# Reading an antibody interface on a GNAT family N-acetyltransferase

A loop tyrosine, with arginines nearby, is the landmark of this site on the target, a GNAT family N-acetyltransferase from the Terrabacteria group. The binder is an antibody Fv, numbered sequentially along each chain.

Target sequence: MISRFLADESYWAEGRPRDLVERSIANSLNLGLYEDDRQLGFARVVTDRATFAWICDVLILSEARGKGLGTWLMECVIDHPDLHGLRRFMLVTRDAHEVYRRVGFTELPYPSRIMVRQDRSTSG

Starting design: VH: EVQLQQSGTVLARPGASVKMSCEASGYDFTALYFHWVKQRPGQGLEWIGAIRGRSGRTSYIQKFKGKAKLTAVTSTTSVYMELSSLTNEDSAVYYCTLQDFVEQQFYWGQGTLVTVSA VL: EIVLTQSPVTLSVTPGDSVSLSCRASRDDMLAIHWFQQTSHESPRLLIKYNNKLNSGIPSRFSGSGSGTDFTLSINSVETEDFGMYFCQQSGLRPKTFGGGTKLEIK

Modelled complex:
Amino acid sequence: MISRFLADESYWAEGRPRDLVERSIANSLNLGLYEDDRQLGFARVVTDRATFAWICDVLILSEARGKGLGTWLMECVIDHPDLHGLRRFMLVTRDAHEVYRRVGFTELPYPSRIMVRQDRSTSG
Amino acid sequence: EVQLQQSGTVLARPGASVKMSCEASGYDFTALYFHWVKQRPGQGLEWIGAIRGRSGRTSYIQKFKGKAKLTAVTSTTSVYMELSSLTNEDSAVYYCTLQDFVEQQFYWGQGTLVTVSA
Amino acid sequence: EIVLTQSPVTLSVTPGDSVSLSCRASRDDMLAIHWFQQTSHESPRLLIKYNNKLNSGIPSRFSGSGSGTDFTLSINSVETEDFGMYFCQQSGLRPKTFGGGTKLEIK
Repeated sequence: MISRFLADESYWAEGRPRDLVERSIANSLNLGLYEDDRQLGFARVVTDRATFAWICDVLILSEARGKGLGTWLMECVIDHPDLHGLRRFMLVTRDAHEVYRRVGFTELPYPSRIMVRQDRSTSG
Repeated sequence: EVQLQQSGTVLARPGASVKMSCEASGYDFTALYFHWVKQRPGQGLEWIGAIRGRSGRTSYIQKFKGKAKLTAVTSTTSVYMELSSLTNEDSAVYYCTLQDFVEQQFYWGQGTLVTVSA
Repeated sequence: EIVLTQSPVTLSVTPGDSVSLSCRASRDDMLAIHWFQQTSHESPRLLIKYNNKLNSGIPSRFSGSGSGTDFTLSINSVETEDFGMYFCQQSGLRPKTFGGGTKLEIK
């Protein structure tokens, strides 16, 4: 179950109510990475399937890391049929920059053009 | 370390087809997009299209849809471009290229000269 | 599709001159512009990547600048090996496009 995977093993899902996790999944394009019947990874994409995609929650189980699976999962995301022709893919990463560079992401050429409004009462 | 080796010069007649190759070495063939670029003598560079080594998924600029066909063969780490219904406007050097986003480098094959004449 | 317009088409200079080559994009789309040199009948050579980053092994007399729709390649004190064609390119998942080129030739 994707909710158990996110809630139990995701650092950015920690502390989130289950109903919020389920709602976010229901309103996103989701990809699961499996070995036989065991889920090894998960990616969640917020998108209108027409203009842009925001890559959220990209997770690989800790025992499955170091095998190029994160890169492969991202290849599946950018090649997904519903995401063809999008003007822009975007994401936030703390420490996985090289994984995303391997599939064509770069740092913003004009960072000051991206603005954020944050609610400091929620951690994220 | 990454090398792109292209097939040799092609002499062709109008109306024929030609298939040229680009063999990649020194890199993970299945992880990348390979691009094809046309250059007529004394002129600029024109992007034709791209193919992903793993999936074989292609994209083309509109001008080359139906004209160019890209394929990939994982077992020989090669990509191919077939040009159909040749005219003298197709006489050009054709490059295969690869962008390495991690090392921020561009790799170019040596080019394949295609000459179309009656 | 992003159209890149390079100017001038031809630039005739004497070695030692400093020059600037222009690349103008048809719209501002947070572009990453790369500059290539092509001398004689060889494959293009990367000079400047991502607007202003000098590629390894390229002499420091080359530099890139610009943002939005207007991008520039500068060469301080042109040397004899610098004559040839210069192309700008934008890259991404959308179809890549090249400028029409600027020919740098000896006066």

All structures and binding outcomes here are computed rather than measured.

At the start, light M30 lies against that tyrosine, target Y110, while light D28 and D29 pair with target arginines. Heavy R52, R54 and R57 face the acidic target residues E75 and D79. Each mutant is built on and compared with the parent sequence, the best design so far.

## Light D28->A/L93->M

Q: Real talk, is light D28->A/L93->M bad news for binding?

A: Yes, predicted binding suffers, and the parent sequence stays. In the parent, light D28 in CDR-L1 forms a salt bridge with target R113, and light L93 in CDR-L3 rests on target F89. The mutant cannot be placed reliably. Losing the charge pair is a plausible cause, but neither change is tested alone.

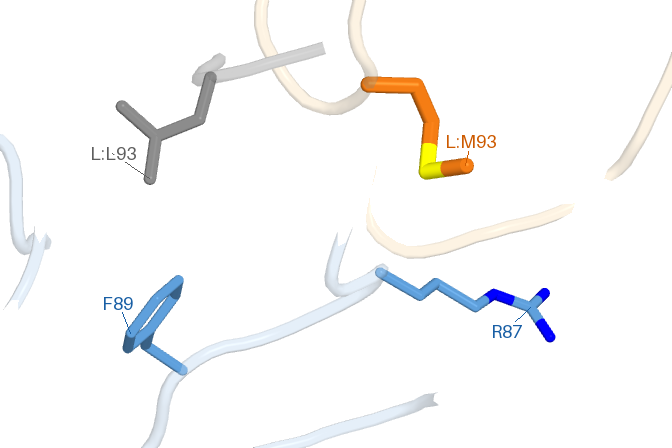
Light L93->M on the parent's pose, with the old side chain gray, the new one orange, and target R87 and F89 blue. Dashes in these pictures mark polar contacts in a single prediction; some don't hold up in repeat predictions, and the text doesn't count them.

## Light I33->V/R94->W

Q: Hypothetically, would light I33->V/R94->W make binding worse or better?

A: Better, by prediction, and both changes carry forward. Light R94 in CDR-L3 presses against the like-charged target R87, whereas tryptophan makes no lasting contact. Light position 33 has none before or after, and heavy F101 gains packing on target T106. Separating the two arginines may be what helps.

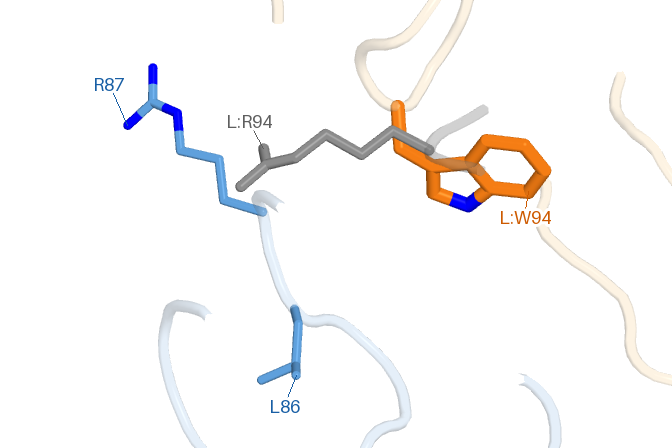
Light R94->W beside target L86 and R87.

## Light A32->V

Q: Up, down, or flat: how does light A32->V affect binding?

A: Up, in the model, so this becomes the parent sequence. Alanine at this CDR-L1 position has no steady partner, but valine reaches target P109. Its extra methyl groups probably suit the nonpolar proline ring, outweighing the lost packing of heavy R52 on target E75.

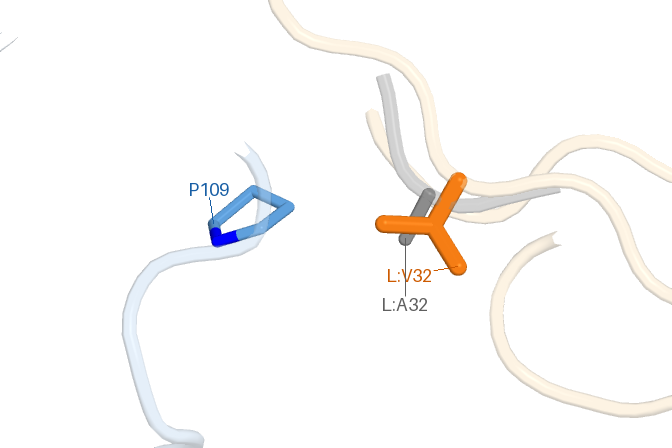
Light A32->V beside target P109.

## Heavy R57->Y/F101->L

Q: Is binding lost with heavy R57->Y/F101->L?

A: Yes, predicted binding declines sharply, and both changes are dropped. In the parent, heavy R57 in CDR-H2 hydrogen-bonds to the target I78 backbone and leans on target H84. Heavy F101 in CDR-H3 covers target R101, G104 and T106. No dependable pose emerges for the mutant, perhaps because both patches are disturbed at once.

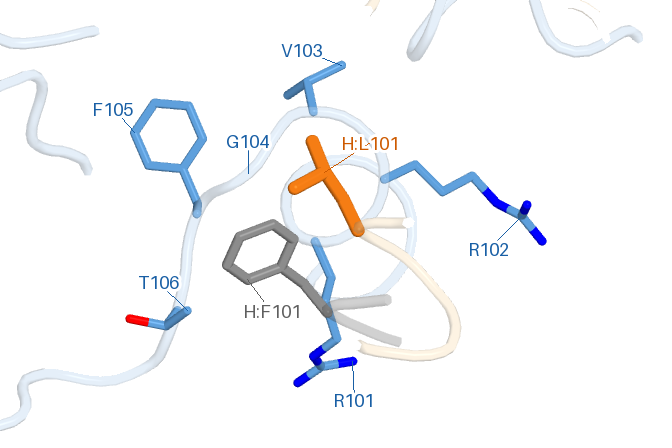
Heavy F101->L with target residues R101 through T106.

## Heavy F101->Y/light N51->Y

Q: Is heavy F101->Y/light N51->Y neutral as far as binding goes?

A: No, it is predicted to be detrimental, and the parent stands. Heavy Y101 keeps the phenylalanine's partners, and heavy R52 regains packing on target E75. Light position 51 in CDR-L2 trades a hydrogen bond to target Y110 for packing, while light G68 loses its backbone hydrogen bond to that tyrosine. The lost bonds may matter, though the added hydroxyl on heavy Y101 could too.

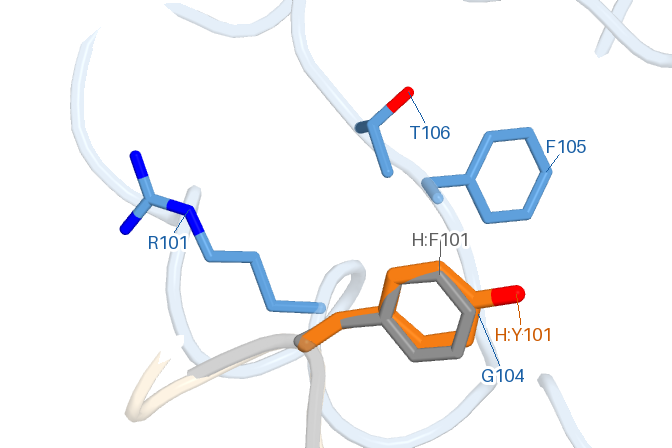
Heavy F101->Y near target R101, G104, F105 and T106.

## Heavy G53->L/light P95->T

Q: How would heavy G53->L/light P95->T change engagement with the target?

A: It strengthens modelled engagement, and both changes are kept. Neither position, in CDR-H2 and CDR-L3 respectively, holds a steady target contact before or after. Heavy S55 does gain a hydrogen bond to target D79, suggesting an indirect effect on loop shape.

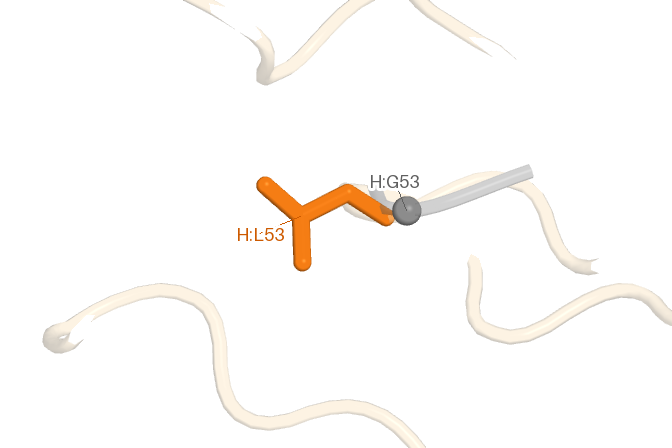
Heavy G53->L, with no target residue near enough to draw.

## Heavy V102->N

Q: Real talk, is heavy V102->N bad news for binding?

A: Yes, computed binding suffers, so valine stays. This CDR-H3 valine nestles against target E98, R101 and R102. Asparagine keeps only target R101, adding a hydrogen bond to its backbone. The pose shifts: heavy F101 gains packing, but heavy S55 and R57 lose their polar links to target D79. Valine probably fits the carbon stems of those charged side chains better than a polar amide does.

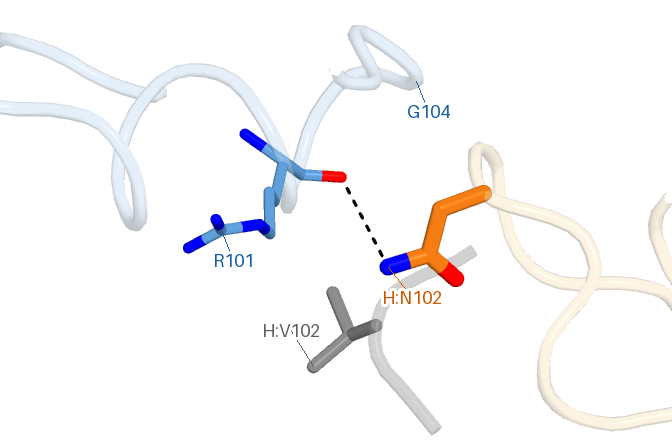
Heavy V102->N near target R101 and G104, with the parent laid onto the mutant's pose.

## Heavy A31->L/light D29->R

Q: Hypothetically, would heavy A31->L/light D29->R make binding worse or better?

A: Far worse, by prediction, and neither change is kept. In the parent, heavy A31 in CDR-H1 touches target E75, and light D29 bridges to target R87 and R88. The mutant's placement is uncertain. An arginine facing two arginines is likely repelled, although leucine might also be too bulky.

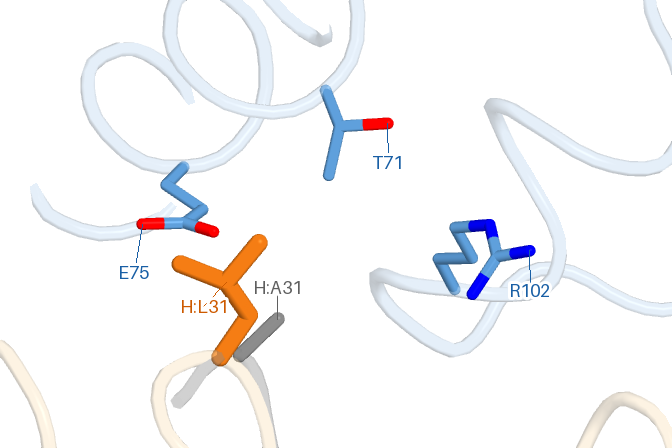
Heavy A31->L on the parent's pose, near target T71, E75 and R102.

## Light M30->W/W94->K

Q: Up, down, or flat: how does light M30->W/W94->K affect binding?

A: About flat in the model, so the parent remains. Light W30 keeps methionine's contacts with target R88, Y110 and R113 and adds target I114. Light W94 only grazes target D79, and lysine finds no steady partner, avoiding the original arginine's close approach to target R87. Heavy R52 packing and the heavy S55 hydrogen bond at target D79 disappear, possibly offsetting any gain.

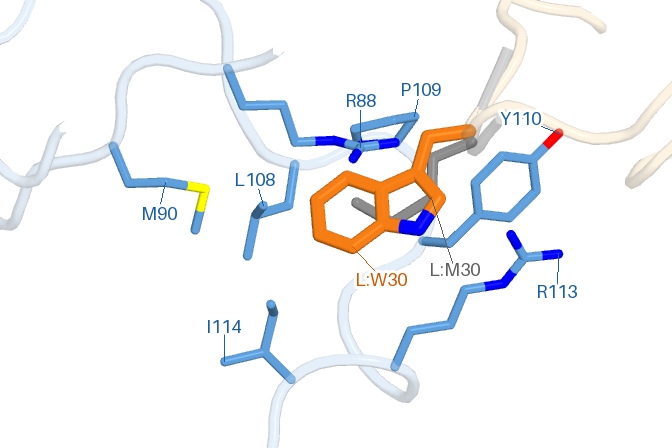
Light M30->W among target R88, Y110, R113 and I114.

## Heavy Y27->N/light D28->K

Q: Is binding lost with heavy Y27->N/light D28->K?

A: Yes, expected binding declines steeply, and the mutant is set aside. In the parent, heavy Y27 in CDR-H1 merely brushes target R102, while light D28 pairs with target R113. Turning that attraction into repulsion is the likelier cause, but there is no trustworthy pose to confirm it.

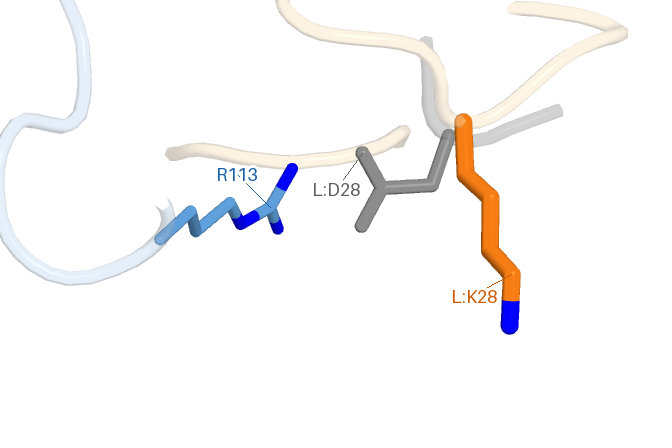
Light D28->K beside target R113.

## Heavy D28->T/A31->V/R57->V

Q: Is heavy D28->T/A31->V/R57->V neutral for binding?

A: Yes, roughly neutral as computed, and the parent is retained. Heavy position 28 has no stable contact either way. Heavy V31 adds target V103 to its packing on target E75, while heavy V57 gives up arginine's bonds to target I78, D79 and H84. Elsewhere, heavy T30 gains a hydrogen bond to target E75, and heavy V102 loses some packing. Gains and losses appear to cancel.

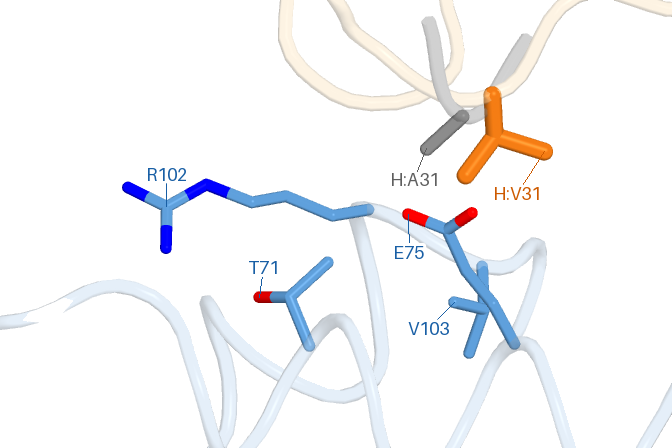
Heavy A31->V near target T71, E75, R102 and V103.

## Heavy S55->D/F101->L

Q: How would heavy S55->D/F101->L change engagement with the target?

A: It weakens predicted engagement, so neither change carries forward. Heavy S55 hydrogen-bonds to target D79, whereas aspartate puts a like charge beside it. Heavy L101 touches target R101 instead of target G104 and T106, and heavy R57 loses hydrogen bonds. Repulsion, loss of the flat ring, or both could be responsible.

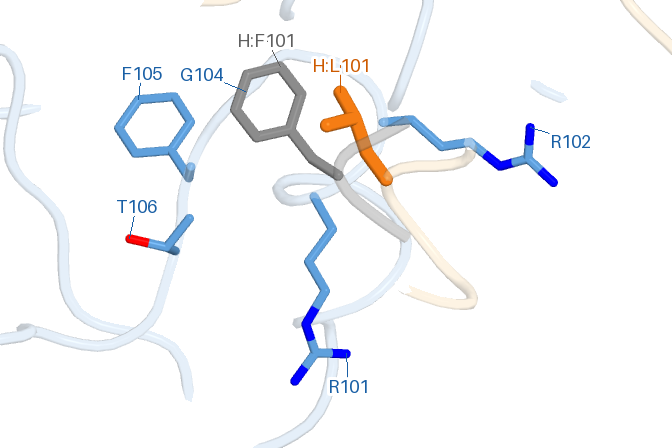
Heavy F101->L near target R101, G104 and T106.

## Heavy R52->K

Q: Real talk, is heavy R52->K bad news for binding?

A: No, the prediction is neutral news, and arginine stays. Lysine preserves the salt bridge to target D79 and adds one to target E75. Heavy Y33 gains a hydrogen bond as heavy S55 and R57 each lose one. Either positive side chain seems to suit this acidic patch.

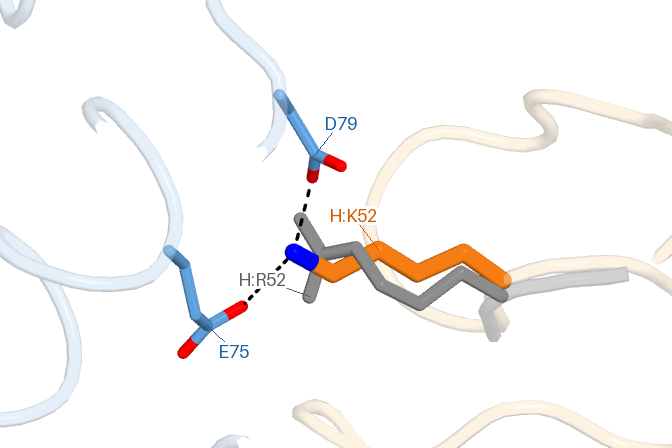
Heavy R52->K beside target E75 and D79.

## Heavy Y27->L

Q: Hypothetically, would heavy Y27->L make binding worse or better?

A: Neither, in the model, and the parent is unchanged. Tyrosine only skims target R102, and leucine makes no persistent contact. The ring looks dispensable, which supports blaming light D28->K in the earlier pair, although that mutant has asparagine here.

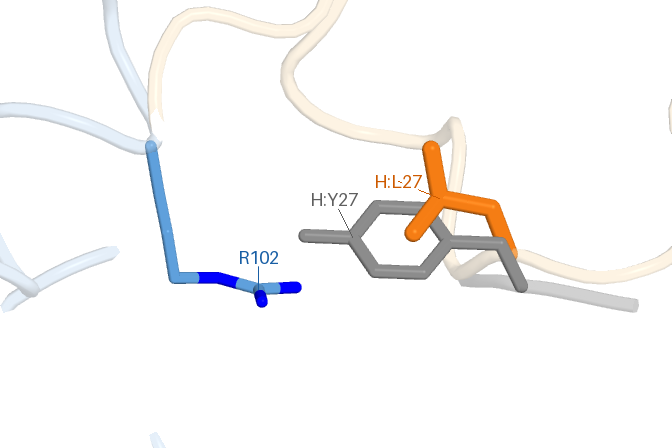
Heavy Y27->L near target R102.

## Heavy A31->V/Y33->F/R57->V

Q: Up, down, or flat: how does heavy A31->V/Y33->F/R57->V affect binding?

A: Up, as predicted, and all three changes join the parent sequence. Heavy V31 extends its reach from target E75 to target R102 and V103. Heavy F33 settles on target I78, which tyrosine hardly touches, and heavy V57 replaces arginine's polar bonds with packing on target D79. The earlier neutral mutant shares both valines, so the difference lies in gaining heavy F33 or keeping heavy D28. The contacts point to phenylalanine, which plausibly suits the nonpolar isoleucine better.

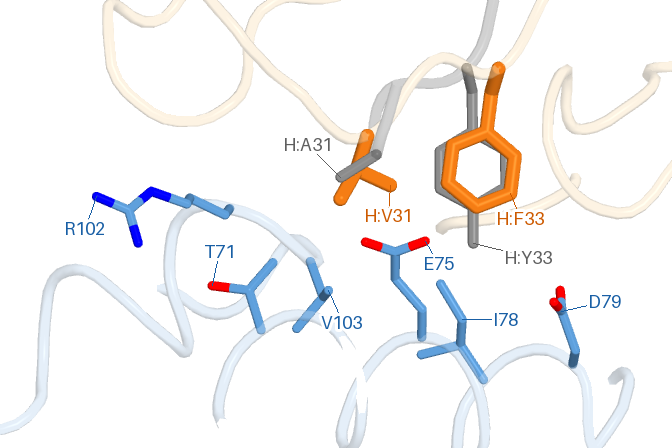
Heavy A31->V/Y33->F with target E75, I78, D79, R102 and V103.

## Heavy Q104->E

Q: Is binding lost with heavy Q104->E?

A: No, predicted binding is preserved, though the change is not adopted. Neither side chain at this CDR-H3 position steadily contacts the target, so the added charge probably has little to act on.

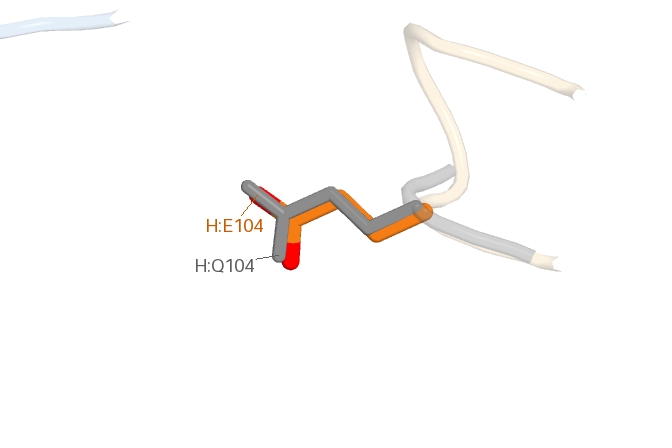
Heavy Q104->E, with no target residue near enough to draw.

## What this target wants from a binder

The best design combines heavy A31->V/Y33->F/G53->L/R57->V with light A32->V/I33->V/R94->W/P95->T. Its predicted binding is far better than the starting design's, and its interface is modelled with confidence.

Final design: VH: EVQLQQSGTVLARPGASVKMSCEASGYDFTVLFFHWVKQRPGQGLEWIGAIRLRSGVTSYIQKFKGKAKLTAVTSTTSVYMELSSLTNEDSAVYYCTLQDFVEQQFYWGQGTLVTVSA VL: EIVLTQSPVTLSVTPGDSVSLSCRASRDDMLVVHWFQQTSHESPRLLIKYNNKLNSGIPSRFSGSGSGTDFTLSINSVETEDFGMYFCQQSGLWTKTFGGGTKLEIK

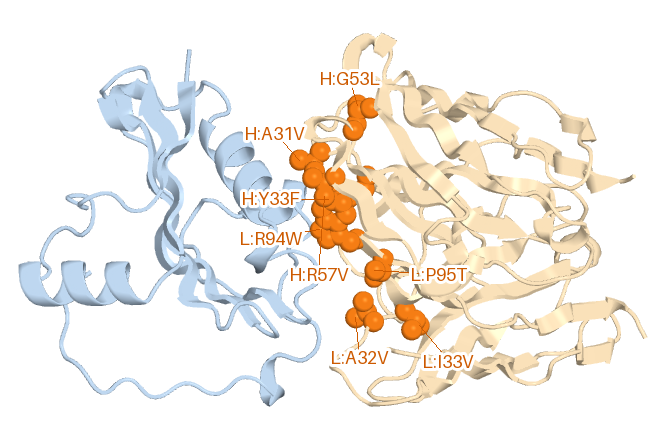
The final complex, with the target pale blue, the binder pale orange and the changed side chains as orange spheres.

The predictions favor complementary charges: acidic light D28 and D29 facing target R113, R87 and R88, and basic heavy residues 52 and 54 facing target E75 and D79, with neutral heavy S55 alongside. Heavy position 57 need not be charged.

They also favor compact nonpolar packing. Single changes support light V32 on target P109 and heavy V102 on target E98, R101 and R102. Support for heavy V31, F33 and F101 comes only from combined changes. Around target Y110, the favored arrangement keeps a large nonpolar residue at light position 30 and the nearby hydrogen bonds intact.

The predictions argue against removing or reversing the CDR-L1 acids, placing an acid beside target D79, crowding target R87 with arginine, or replacing heavy V102 with a polar amide.